The target is a thioesterase from Burkholderiales: MAESAQLDYVIRTGLMRDMLSRGYSFVNTSQLVRFARPVRLFSRVAVASQVIYADDKCAYFHHVFTVGTLLHAEVFVKMKFKKGRLTIAPSQLLGSFAGPKPALLQHWDDTLAAAPQDLHA

The starting design is a 67-residue minibinder: MNENEITITAYAFEFDGVKLGVYVVRQGDRVTYIVEQKENPEEIPSDDEEERRMAKAAARFVYENFL

Here is the predicted structure of the unmutated complex.
Amino acid sequence: MAESAQLDYVIRTGLMRDMLSRGYSFVNTSQLVRFARPVRLFSRVAVASQVIYADDKCAYFHHVFTVGTLLHAEVFVKMKFKKGRLTIAPSQLLGSFAGPKPALLQHWDDTLAAAPQDLHA
Amino acid sequence: MNENEITITAYAFEFDGVKLGVYVVRQGDRVTYIVEQKENPEEIPSDDEEERRMAKAAARFVYENFL
């Protein structure tokens, strides 16, 4: 709980801006979207963001879009960190995550890895 | 029975020069949209016009909020 809230705070308060000033860059490689309710309107959407997993290759962010108390959409973002041509292990910057990779993220990676091949054959 | 079957379709969209592929992954009633920026996105569509529209909505949502 405190670690997740701290990571969400760091992202919102400008870790990205600080890292950009130090010469790091971020590459959003893929996004996974789920709609829970019709997104009819953007009038008062709240967004809560957190890092839910990171290893030596990717960081995975989770953004939850709500109206009032109701979930409307969620977006997961798969992000690589770079400095010049070097890929930087996100776990070095964001800390280690205990336990196995969540199944959703593994299925996501598997789908992307299979994309060069015919998935329906 | 068929609730364990996973089906995947793919759509290609472009917004202001940015090319996005969307995989639509269905299992039972669950639908997930996986968006990826790539130079030559695949098109393996269904004949479901609503599916293409929702895939485009997911891609536009990503483009406007995360890219």

The site combines the edge of a target sheet, from Asn28 to Phe35, with a helical stretch that includes Trp108, Thr111 and Leu112. The binder's third strand pairs with that edge through the backbones of its Tyr33 and Val35, while its Ile34 nestles among the target's Leu32, Trp108, Thr111 and Leu112. The binder's helix covers the sheet, reaching the target's Phe65, Val75 and Val77.

All the structures and binding changes here come from computation, with nothing measured at the bench. Each variant is built on the baseline, the best design so far, and compared with it. Swaps always refer to binder residues.

Gln27, on the binder's second strand, has no steady contact with the target. What impact does Q27R have on binding strength? Predicted strength increases. The arginine hydrogen-bonds to the target's His107, probably because its longer side chain spans a gap that glutamine cannot. The binder's Tyr23 and Glu42 also pick up the target's Leu119 and Pro116, respectively. Q27R joins the baseline.

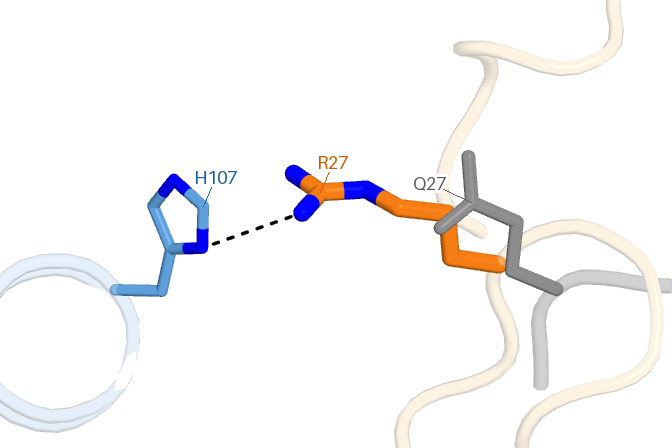
Q27R beside the target's His107, with the old side chain in gray, the new one in orange and target residues in blue. Here and below, any dashes link polar atoms that lie close in one sampled model; the discussion ignores those that don't recur across predictions.

Glu36, on the third strand, rests against the target's Leu112. Does E36V leave binding better or worse? Far worse in the prediction, with no reliable placement of the binder. Valine might seem a natural partner for leucine, but this spot may need a polar or acidic side chain.

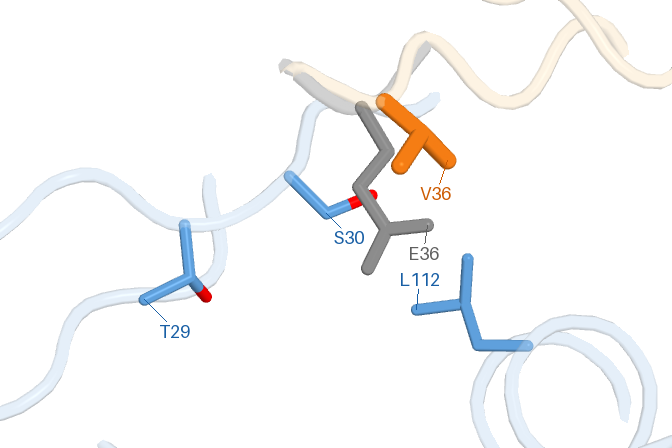
E36V overlaid on the baseline pose, with the target's Thr29, Ser30 and Leu112.

Met54, in the binder's helix, leans on the target's Phe35. What happens to binding in the M54R variant? It likely goes down. The arginine finds no steady partner, and although the binder's Phe61 now reaches Phe35, its Tyr23 loses the target's Thr111 and Leu119, and its Tyr33 stops nestling against Val33. In this pose, a nonpolar contact seems to have been given up for little return.

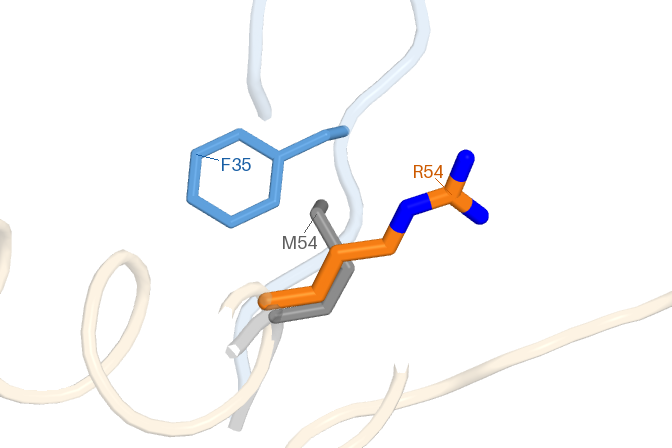
M54R with the target's Phe35.

Tyr33 pairs backbones with the target's Val33 and lays its ring against Val33 and Phe35. Would Y33F be expected to raise or lower binding? Lower it, most likely. Phenylalanine keeps those contacts, but the binder's Glu42 and Ile44 lose the target's Pro116 and His120. The hydroxyl may help position the binder, though the local contacts don't show how.

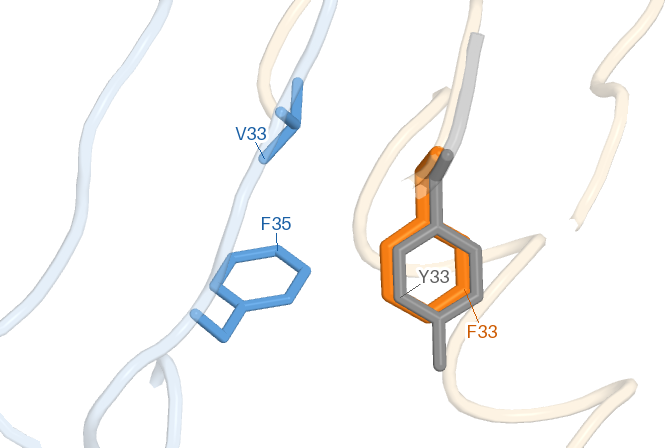
Y33F with the target's Val33 and Phe35.

Back at Met54 and its contact with the target's Phe35, does the M54V variant bind more tightly than the baseline? No, it is predicted to bind less tightly. Valine still touches Phe35, while the binder's Glu36 and Glu42 slip off the target's Leu112 and Pro116. A short, branched side chain is less suited to a helix and may seat this one differently.

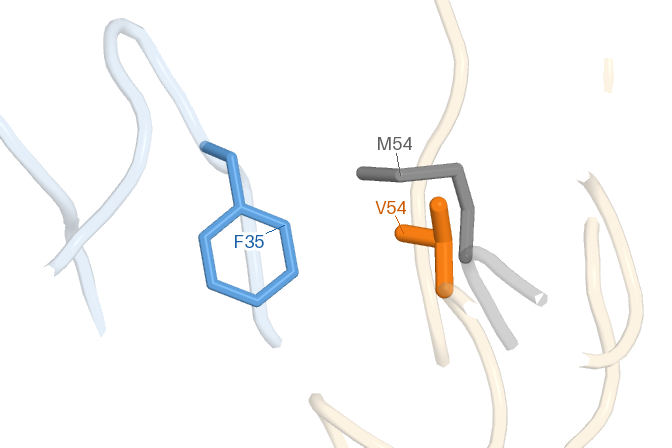
M54V with the target's Phe35.

Glu36 touches the target's Leu112, and the loop residue Ile44 meets Pro116 and His120. Phe66, late in the binder's helix, lies against the target's His63, Phe65, Val75 and Val77, with a backbone hydrogen bond to Asn28. What do E36R, I44R and F66Q together do to affinity? They sharply lower the predicted affinity, leaving no trustworthy pose. Reversing a charge and making two hydrophobic residues polar could each be costly, so no single swap can be blamed.

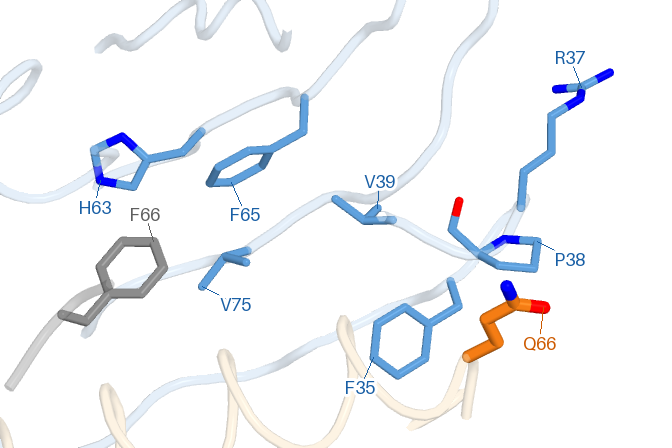
F66Q overlaid on the baseline pose, with target residues including His63, Phe65 and Val75.

Tyr33 sits on the paired strand, its ring against the target's Val33 and Phe35. How does Y33E affect binding strength? Computed strength falls steeply, and the binder's position becomes uncertain. The likely reason is that glutamate removes the ring and puts a charge against a greasy surface that offers it no compensation.

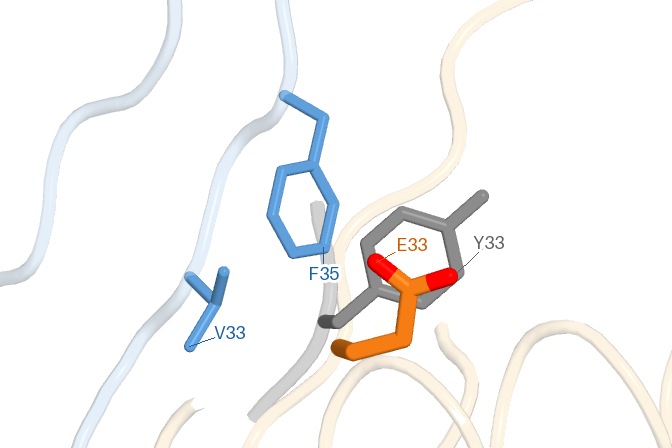
Y33E with the target's Val33 and Phe35.

Is binding better or worse with E36D, which shortens the glutamate lying against the target's Leu112? Neither; predicted binding looks about equal. Aspartate keeps the Leu112 contact, though the binder's Ile8 and Tyr23 lose the target's Leu119, and its Ile44 loses His120. Set beside E36V, this suggests that acidic or polar character matters more here than length. The baseline keeps Glu36.

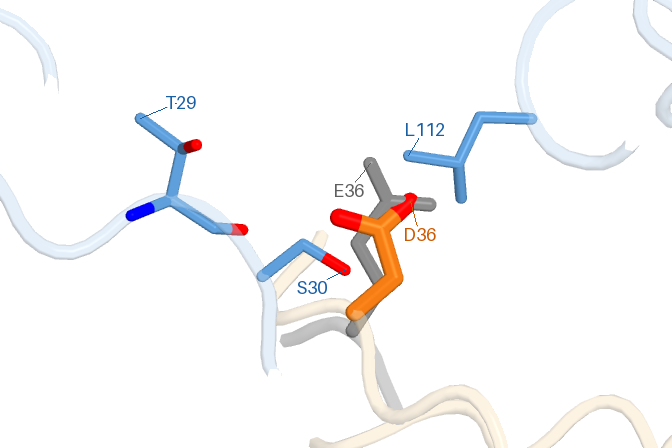
E36D with the target's Thr29, Ser30 and Leu112.

Ile8, on the binder's first strand, touches the target's Leu119. Val25, on the second, grazes Thr111, and the terminal Leu67 brushes the target's Glu3, Asn28 and Gln31. What happens to binding with I8L, V25F and L67V? It likely drops a long way, and no dependable complex emerges. All three swaps stay hydrophobic, so shape may be the problem, perhaps crowding from the phenylalanine, but their effects can't be separated.

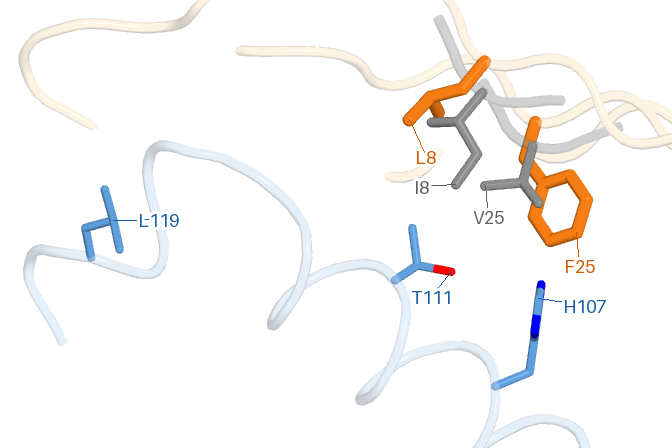
I8L and V25F with the target's His107, Thr111 and Leu119.

Phe66 covers the target's His63, Phe65, Val75 and Val77, and its backbone bonds to Asn28. Should F66W raise or lower binding? Lower it, according to the prediction. Tryptophan covers the same patch but loses the hydrogen bond. Elsewhere, the binder's Tyr23 gains the target's Ala115 while its Glu36 loses Leu112. The larger ring may nudge the end of the helix out of position.

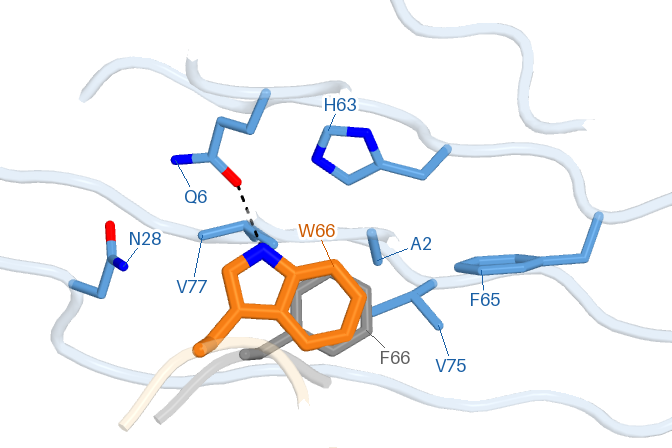
F66W with target residues including Asn28, His63, Phe65, Val75 and Val77.

Thr32, on the paired strand, touches the target's Leu32 and Arg34. The loop residue Glu42 meets the target's Pro116, and Val62, in the helix, meets Gln31. Does a variant with T32D, E42R and V62Y bind more tightly? Yes, it is predicted to. Asp32 keeps the old contacts and adds a salt bridge to the target's Arg34. Tyr62 hydrogen-bonds to the backbone of the target's Asn28 and lies along Asn28, Ser30 and Gln31, while Arg42 only skims Leu119.

The pose shifts too: among other changes, the binder's Phe61 trades the target's Phe65 for Gln31, and its Ile8 and Ile44 lose Leu119 and His120. The new charge pair and the tyrosine's reach are plausible sources of the gain, although neither is tested alone. All three swaps enter the baseline.

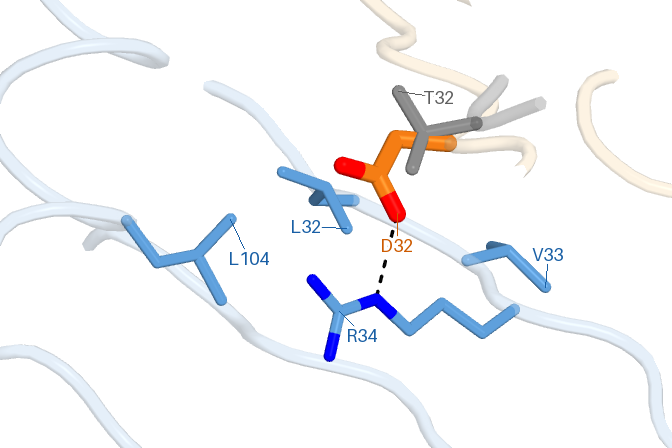
T32D with the target's Leu32, Val33, Arg34 and Leu104.

Asp32 now pairs with the target's Arg34, the loop residue Lys38 grazes Pro116, and Phe61 sits against the target's Leu7, Gln31 and Val75. What do D32N, K38R and F61W do to affinity? Modelled affinity plunges, and the binder has no convincing placement. Asparagine cannot form the salt bridge and tryptophan may crowd the helix face, but any of the three could contribute.

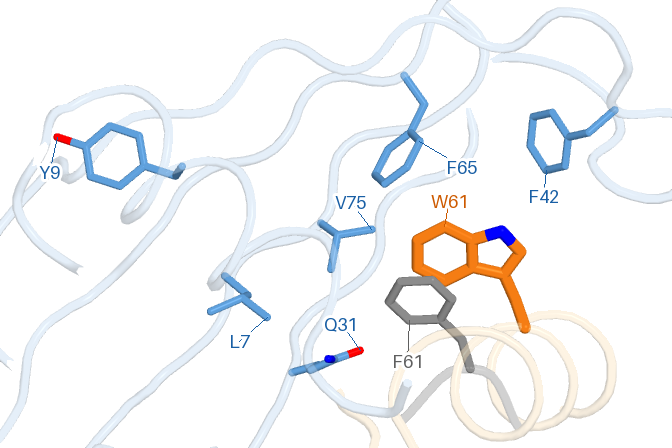
F61W with target residues including Leu7, Gln31, Phe65 and Val75.

Ser46 lies in a binder loop with no lasting target contact. What is the impact of S46T? Predicted binding strength is essentially unaffected. Threonine makes no steady contact either, as might be expected of a small change away from the interface. The binder's Tyr23 trades the target's Ala115 for Pro116, and its Arg42 reaches Gln117. The baseline keeps serine.

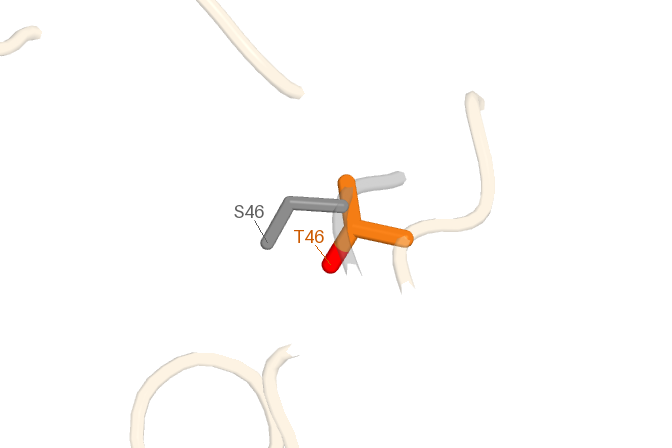
S46T, with no target residue close enough to be drawn.

Ile34 fits among the target's Leu32, Trp108, Thr111 and Leu112. Ile44 now just brushes the target's Leu119, and Phe61 contacts Leu7, Gln31 and Val75. Do I34K, I44V and F61L leave binding better or worse? Much worse, by the prediction, which yields no credible pose. A charged lysine in a largely hydrophobic pocket is the obvious suspect, though the two smaller side chains may share the blame.

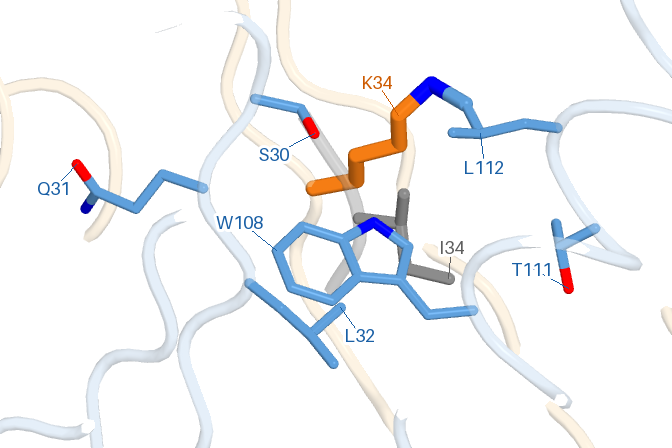
I34K with target residues including Leu32, Trp108, Thr111 and Leu112.

Tyr33 and the helix residue Ala58 both touch the target's Val33 and Phe35, and Ala58 also makes a backbone hydrogen bond to Gln31. Phe61 lies nearby against Leu7, Gln31 and Val75. What happens to binding with Y33D, A58E and F61Y? It likely falls a great deal, with the pose left unresolved. Two acids would face the same nonpolar patch, which echoes Y33E, although this variant isolates none of its swaps.

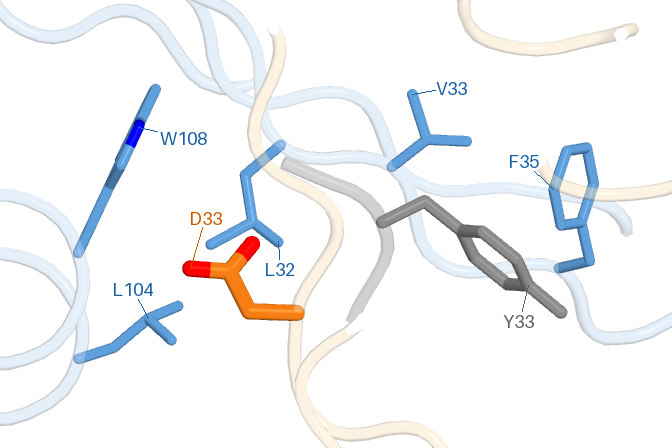
Y33D overlaid on the baseline pose, with target residues including Leu32, Val33 and Phe35.

Lys38, in the loop after the third strand, makes only glancing contact with the target's Pro116. Would K38V be expected to raise or lower binding? Lower it, and by a lot: the binder can no longer be placed with confidence. So light a contact doesn't explain the result. Lysine may instead support the loop's shape or the binder's charge balance.

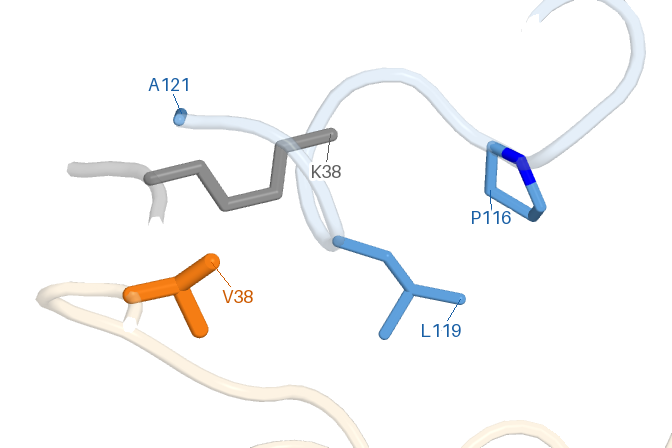
K38V with the target's Pro116, Leu119 and Ala121.

Met54 still leans on the target's Phe35, in a baseline that now includes T32D, E42R and V62Y. Does the M54R variant bind more tightly than this baseline? Yes, more tightly in the prediction. This time arginine stays against Phe35. The binder's Phe61 regains the target's Phe65, while its Ala58 loses Phe35. The shifted pose may let the long arginine lie against the ring, a contact it failed to hold earlier. M54R is kept.

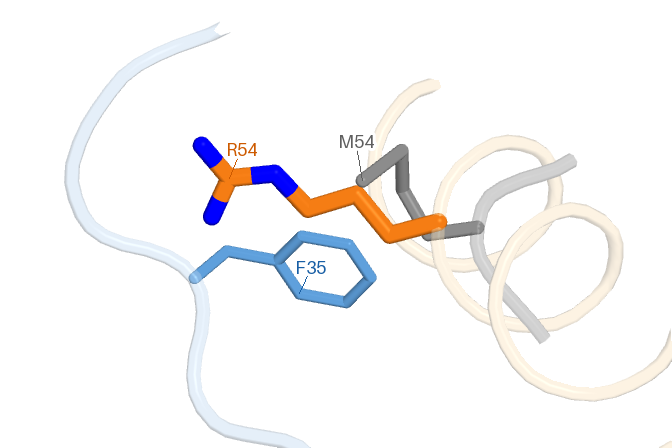
M54R with the target's Phe35.

That variant is the best design overall. It carries Q27R, T32D, E42R, M54R and V62Y, has a confidently modelled interface, and is predicted to bind far better than the start.

Its sequence is: MNENEITITAYAFEFDGVKLGVYVVRRGDRVDYIVEQKENPREIPSDDEEERRRAKAAARFYYENFL

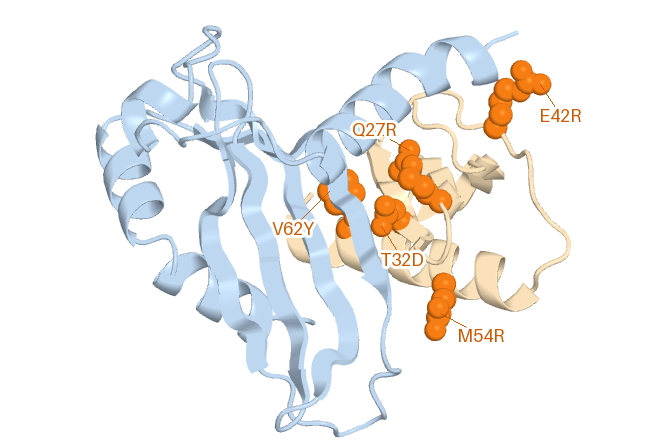
The final complex, with the target in pale blue, the binder in pale orange and side chains that differ from the start as orange spheres.

For this target, the predictions favor a binder strand paired with the sheet edge, with the backbones of binder positions 33 and 35 bonding to the target's Val33, Gln31 and Ser30. Position 33 does best as tyrosine over the target's Val33 and Phe35, and a hydrophobic Ile34 fills the pocket by Trp108 and Leu112. On the binder's helix, the favored designs keep a small Ala58 and phenylalanines at 61 and 66, facing the target's Phe65, Val75 and Val77.

Around that core, they favor polar side chains with a partner in reach: arginine at 27 for the target's His107 and, as part of a combined change, aspartate at 32 for Arg34 and tyrosine at 62 for the backbone near Asn28. Position 36 takes either acid. Position 54 suits a long side chain that stays against the target's Phe35, with arginine preferred only once the three-swap change is in place.

The predictions argue against charges at 33 and probably 34, tryptophan at 66, and valine at 36, 38 or 54. They also caution against judging a swap by its own contacts alone, since a lightly touching residue can matter and the same swap can change its effect when the rest of the binder changes.